Scientist: The binder covers a patch of helices and loops on VapC, a bacterial ribonuclease, where exposed hydrophobic side chains lie among charged ones.

The target sequence is MRLADTEVLVNAFRPEAERHTEFRAFVEEMVNGEETYAVSDLVVNSFVRIVTDQRIYKDPDPVGDALKFAAVVRNQPRAVVVAPGRRHWEIFERLCAEADASGKAVPGAYLAALAIEHGCEFVTCDADFAQFKGLRMRHPLN

The starting minibinder, our first incumbent, is RNLFAGFPPEFYRKKFRRMIDRLESLIKAGDLEKAKAAAASILIELEKYKKQLLVNNGKITEEEAQ

Structure prediction before any mutation:
Amino acid sequence: MRLADTEVLVNAFRPEAERHTEFRAFVEEMVNGEETYAVSDLVVNSFVRIVTDQRIYKDPDPVGDALKFAAVVRNQPRAVVVAPGRRHWEIFERLCAEADASGKAVPGAYLAALAIEHGCEFVTCDADFAQFKGLRMRHPLN
Amino acid sequence: RNLFAGFPPEFYRKKFRRMIDRLESLIKAGDLEKAKAAAASILIELEKYKKQLLVNNGKITEEEAQ
């Protein structure tokens, strides 16, 4: 099952994003499809924070609109909410050690460990996730 | 199902304003290939919005709008 990164949701929501229509089509196919997909509340939290942040966007979205979109993604019949389980911390430590993770790479390792623990394919535009061994990943638009 | 089906007309007006503003910025920057793609994207999103209005008004079904 697929787990989408925060940027995938942001680009599907923010209409001025480069390739917005393609990101929207990807998320629509994922939520309307016959296959189970994963939703992480960590990713959804980051999505809501980013699109409402006046330090990131000159014209930020109201939190109500961000939450409404998040509810559409979370509340489909095939959605499975995934969270760190019993193995997550061990996987996270391994990924950090193997990648020599520092600073901004550490949150990436946390999400990668979540995807590995739950057997997800991680959908991201960030090629830096390739540094995490055992992570299955793809670009949403390729 | 349209990800924005439950959003009011004001949300859509803001959405299209943002897309048009990006198109204008790309034209001013001289990035004509991205400007062409941005214009095409506006047309795609507008067509989806028109179909959603027809669904909301009972003129077509969600399946017919696909």

Colleague: Every structure and change in binding here is computed, with nothing measured.

Scientist: Would the Phe4Asn, Met19Ile, Arg22Tyr variant bind less well than the incumbent?

Colleague: Yes, far less well, with no reliable pose predicted. The binder's loop residue Phe4 normally rests against target Phe13, His20, Arg24 and Phe69, which small, polar asparagine probably cannot cover. The accompanying first-helix swaps could also contribute.

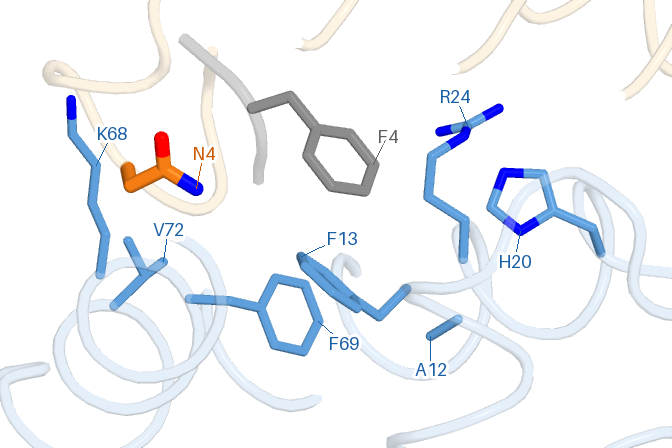
Phe4Asn overlaid on the earlier pose near target Phe13 and Phe69, with the old side chain gray, the new orange and the target blue. Throughout, dashed lines are the polar contacts of just the one model drawn; the text goes by what most predictions agree on, which may be fewer bonds.

Scientist: Say we introduce Leu3Ser and Arg22Glu. Gain, loss, or no real change?

Colleague: A large predicted loss, leaving the placement uncertain. Serine lacks the hydrophobic bulk that loop residue Leu3 sets against target Val27 and Phe69. Glu22 would also bring negative charge toward target Glu16 and Glu18.

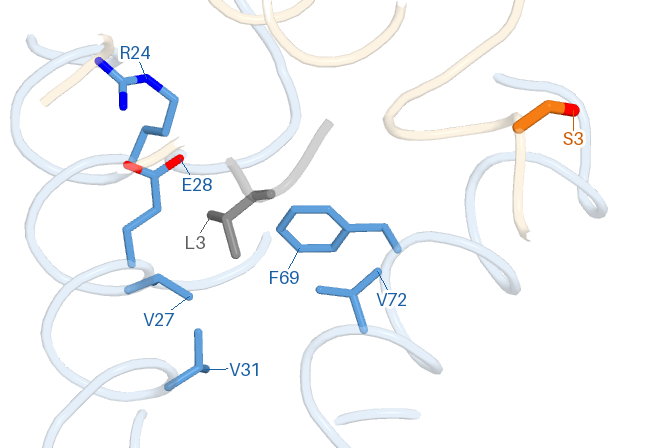
Leu3Ser overlaid on the earlier pose near target Val27 and Phe69.

Scientist: Evaluate Phe11Leu with Ser41Gln: better, worse, or equivalent?

Colleague: A much worse predicted binder, without a dependable pose. Phe11, in the binder's first helix, meets target Phe13 and Asp65, and leucine may fill that space poorly. Binder Ser41 only grazes target Thr21, but glutamine might crowd it.

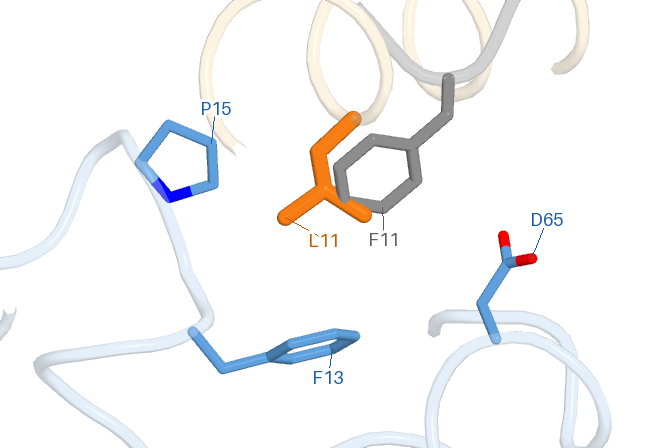
Phe11Leu beside target Phe13 and Asp65.

Scientist: Do Leu3Met and Lys15Leu improve affinity?

Colleague: No, predicted affinity drops sharply. Binder Met3 keeps most of leucine's neighbors, trading target Arg24 for Val72. Leu15 still touches target Pro15 but loses the hydrogen bond to His20. Other contacts come and go, and nothing clearly explains so large a drop.

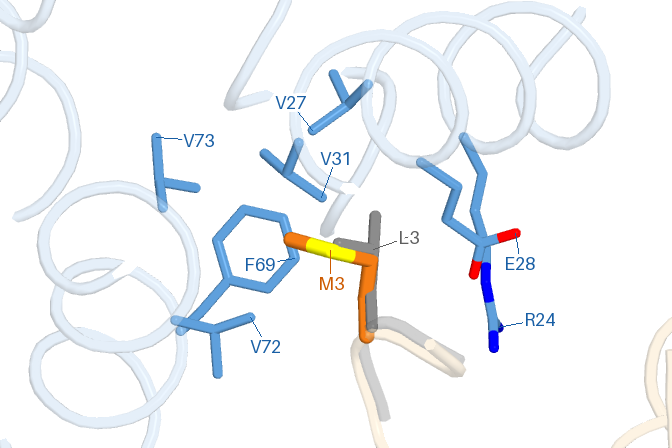
Leu3Met among target Val27, Phe69 and Val72.

Scientist: Would Phe4Tyr with Glu45Lys weaken binding?

Colleague: Yes, greatly, and the prediction settles on no clear pose. Glu45, on the binder's second helix, forms a salt bridge with target Arg24, which lysine would likely repel. Tyrosine also adds a hydroxyl that may not fit near target Phe13.

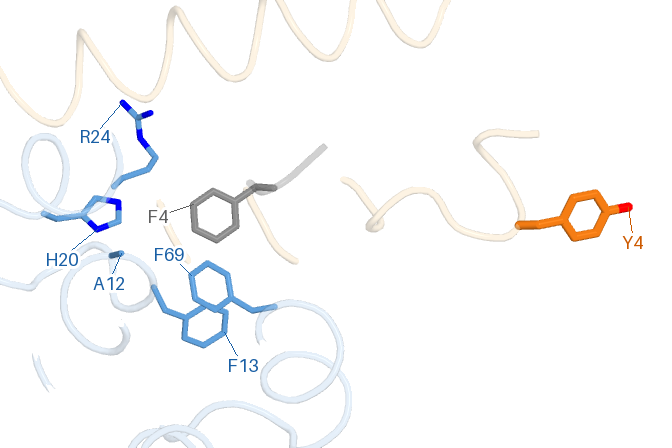
Phe4Tyr overlaid on the earlier pose near target Phe13, His20 and Arg24.

Scientist: Suppose we make Phe11Met and Arg18Tyr. Gain or loss?

Colleague: A heavy predicted loss, with the docking unresolved. Arg18, on the binder's first helix, forms salt bridges with target Asp59 and Asp61, which neutral tyrosine cannot replace. Methionine also removes the ring facing target Phe13.

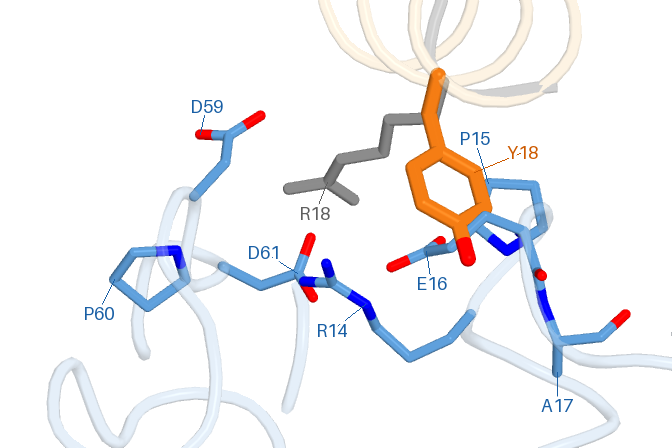
Arg18Tyr overlaid on the earlier pose near target Asp59 and Asp61.

Scientist: How do Phe7His, Lys15Pro and Glu45Asp compare with the incumbent?

Colleague: Far worse in predicted binding, with no trustworthy pose. The binder's loop residue Phe7 lies against target Asp65, Lys68 and Phe69, and histidine is more polar. Proline may disrupt the first helix, while shorter aspartate may not reach target Arg24.

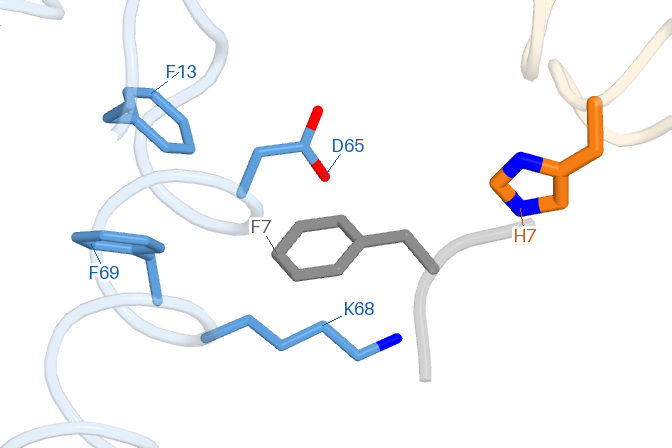
Phe7His overlaid on the earlier pose near target Asp65, Lys68 and Phe69.

Scientist: Does affinity rise with Phe4Tyr, Phe11Val and Lys48Arg?

Colleague: No, it is predicted to fall steeply, and the pose is doubtful. Both phenylalanines touching target Phe13 change at once, and valine is much smaller. Arginine keeps the charge that second-helix Lys48 offers target Glu28, but also its possible repulsion from Arg24.

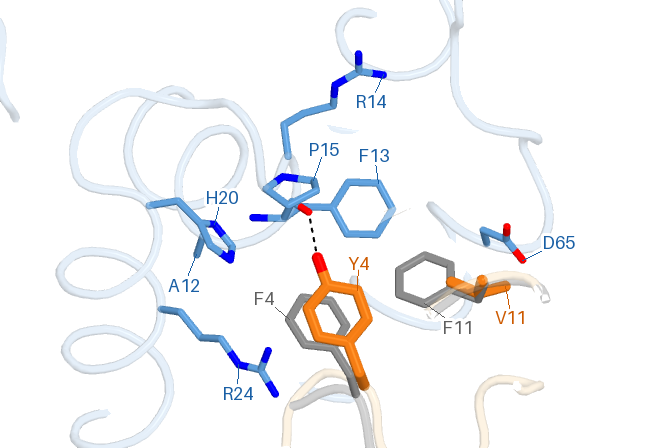
Phe4Tyr and Phe11Val around target Phe13 and His20.

Scientist: Would the Phe11Leu, Arg22Tyr variant bind less well?

Colleague: Yes, far less well by prediction, again without a credible pose. Besides losing a ring against target Phe13, the binder gives up Arg22, which hydrogen-bonds to the backbone of target Glu16. Either could matter.

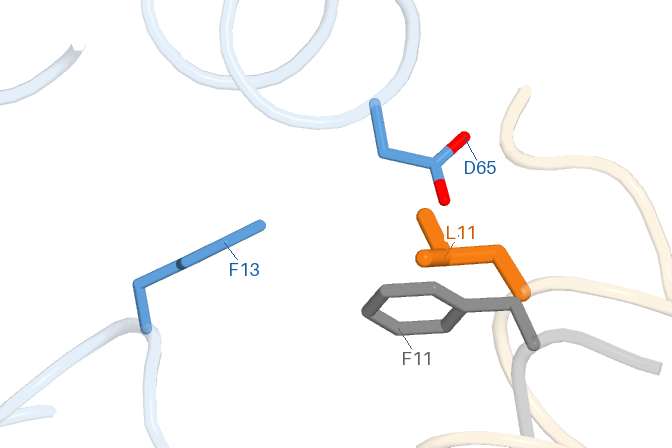
Phe11Leu next to target Phe13 and Asp65.

Scientist: Say we put in Arg1Glu, Phe11Arg and Arg18Glu. Gain, loss, or neither?

Colleague: A large computed loss, with no convincing placement. Binder Glu18 would probably repel target Asp59 and Asp61, and Arg11 puts charge against target Phe13. Binder Arg1 bonds to target Asn32 through backbone, which glutamate could preserve.

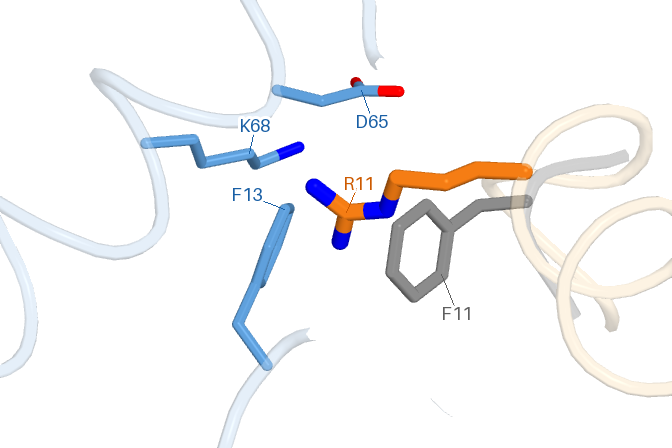
Phe11Arg overlaid on the earlier pose near target Phe13 and Asp65.

Scientist: Evaluate Arg1Val with Lys15Arg.

Colleague: A better predicted binder, and the new incumbent. Val1 keeps the backbone bond to target Asn32 and now nestles against that residue. Arg15 retains its hold on target Pro15 and His20 and adds a hydrogen bond to Phe13's backbone, despite approaching positive Arg24. Binder Asn2 also gains a bond to Arg24, while Glu45 loses its bond to target Thr21. A snugger fit may explain the gain, but neither swap can be credited alone.

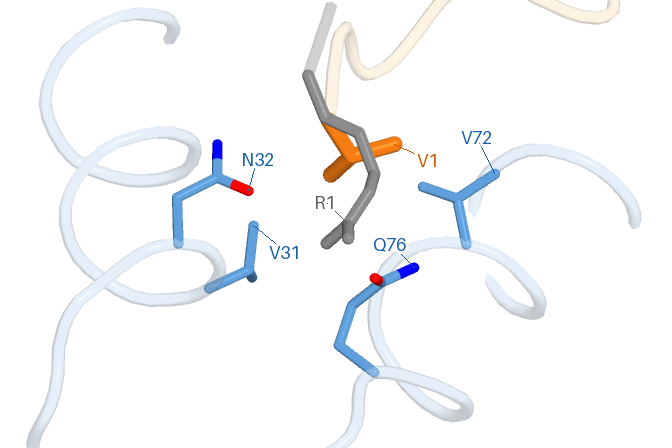
Arg1Val near target Val31, Asn32 and Val72.

Scientist: Do Val1Tyr and Arg22Tyr improve on that?

Colleague: No, predicted affinity drops a long way. Tyr1 keeps the backbone bond, but leans on target Val72 instead of Asn32. Tyr22 still touches target Glu16 without bonding to its backbone. Losing that bond and a positive charge beside an acidic loop may contribute.

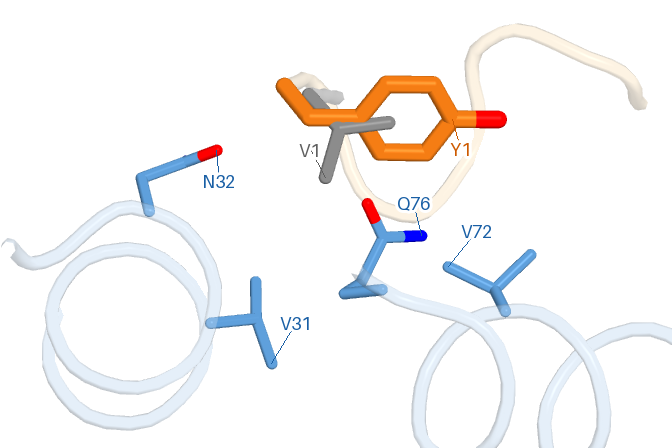
Val1Tyr near target Asn32 and Val72.

Scientist: Would Phe4His, Ser41Ala and Glu45Trp bind less well than the incumbent?

Colleague: Yes, much less well in the prediction, which leaves the pose unsettled. Bulky tryptophan cannot replace the salt bridge to target Arg24, and histidine is a more polar partner for target Phe13 and Phe69. Alanine removes only a glancing contact with target Thr21.

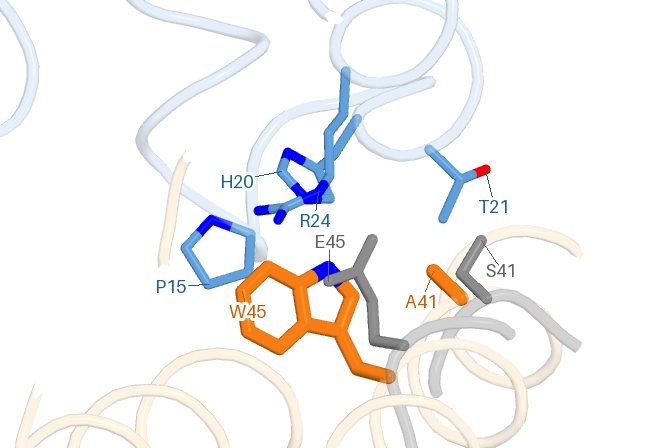
Glu45Trp and Ser41Ala near target His20, Thr21 and Arg24.

Scientist: Suppose we add Arg13Phe, Arg15Phe and Ala29Ser. Gain or loss?

Colleague: A predicted gain, so all three carry forward. Binder Phe15 lies against target Pro15, giving up arginine's hydrogen bonds but also its charge near target Arg24. Binder Glu45 gains a hydrogen bond to target His20. Aromatic rings stack well on proline, which might explain why this variant fares better than the one with Leu15. Still, the first-helix swaps at 13 and 29 could matter, though neither position touches the target steadily.

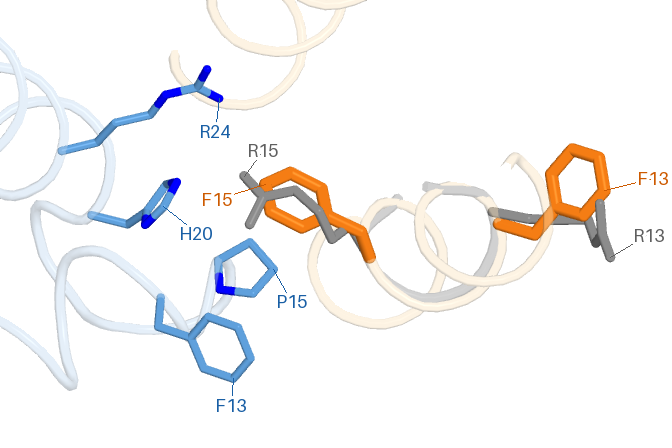
Arg15Phe and Arg13Phe, with target Phe13, Pro15, His20 and Arg24.

Scientist: Phe7Trp with Arg18Ala: better, worse, or equivalent?

Colleague: Far worse in computed binding. Trp7 keeps phenylalanine's neighbors and also reaches target Phe13. Ala18, however, merely brushes target Pro15 and Glu16, losing the salt bridges to Asp59 and Asp61 and the bond to Asp59's backbone. That seems the likelier cause, although tryptophan is not cleared.

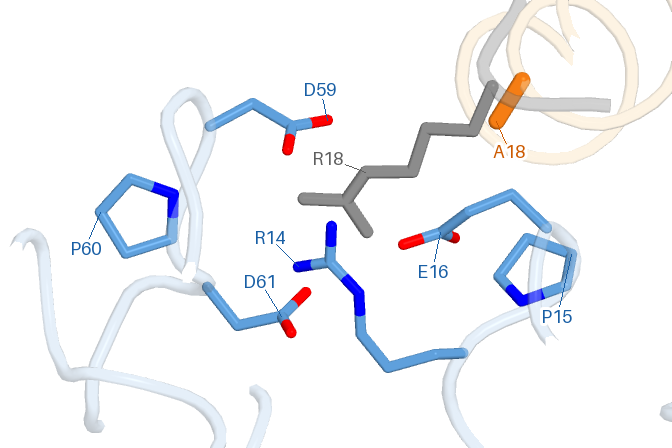
Arg18Ala near target Pro15, Asp59 and Asp61.

Scientist: Does affinity improve with Val1Tyr and Phe11Leu?

Colleague: No, it is predicted to drop sharply, and no firm pose emerges. The incumbent's Val1 sits against target Val72 and Gln76, where tyrosine may be too bulky. Leucine again removes a ring from beside target Phe13.

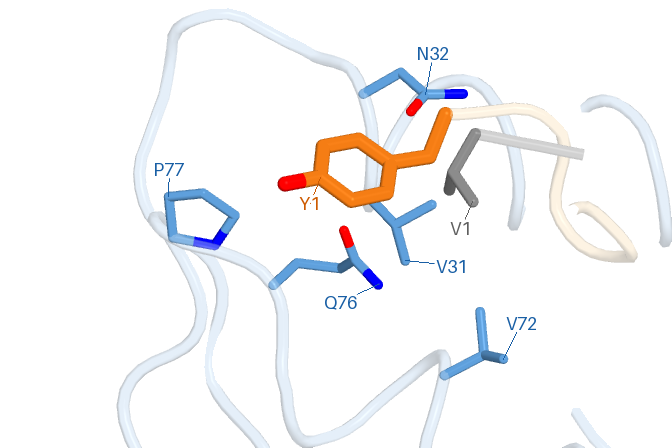
Val1Tyr near target Asn32, Val72 and Gln76.

Scientist: Which design is best overall?

Colleague: The incumbent, carrying Arg1Val, Arg13Phe, Lys15Phe and Ala29Ser relative to the start. Its predicted binding is far better, and its interface is modelled with confidence.

Its sequence is VNLFAGFPPEFYFKFFRRMIDRLESLIKSGDLEKAKAAAASILIELEKYKKQLLVNNGKITEEEAQ

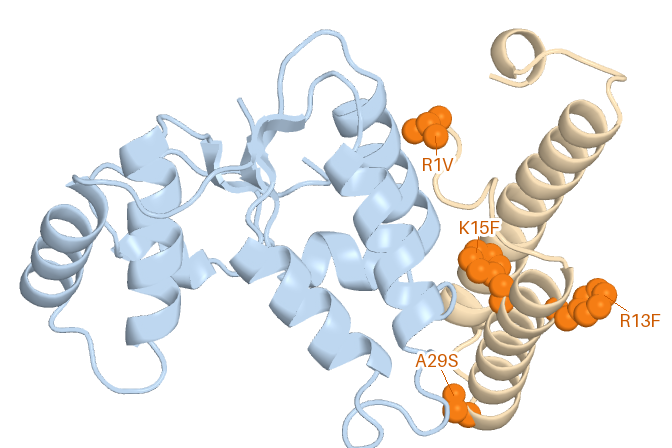
The final complex, target pale blue and binder pale orange, with side chains that differ from the start as orange spheres.

Scientist: What does this target want from a binder?

Colleague: The predictions favor a hydrophobic cluster of binder Leu3, Phe4, Phe7 and Phe11 over target Phe13, Val27 and Phe69. They also favor compact valine at binder position 1, and phenylalanine at 15 against target Pro15.

Around that core, they favor matched charges: binder Arg18 for target Asp59 and Asp61, Arg22 beside target Glu16 and Glu18, and Glu45 for target Arg24. Binder Lys14, Lys34 and Lys48 supply further salt bridges.

Because the swaps always come in groups, each position's role is an inference. With that caution, the predictions argue against shrinking the hydrophobic cluster or making it polar, placing tyrosine at binder position 1, and removing or reversing the charges at binder positions 18, 22 and 45.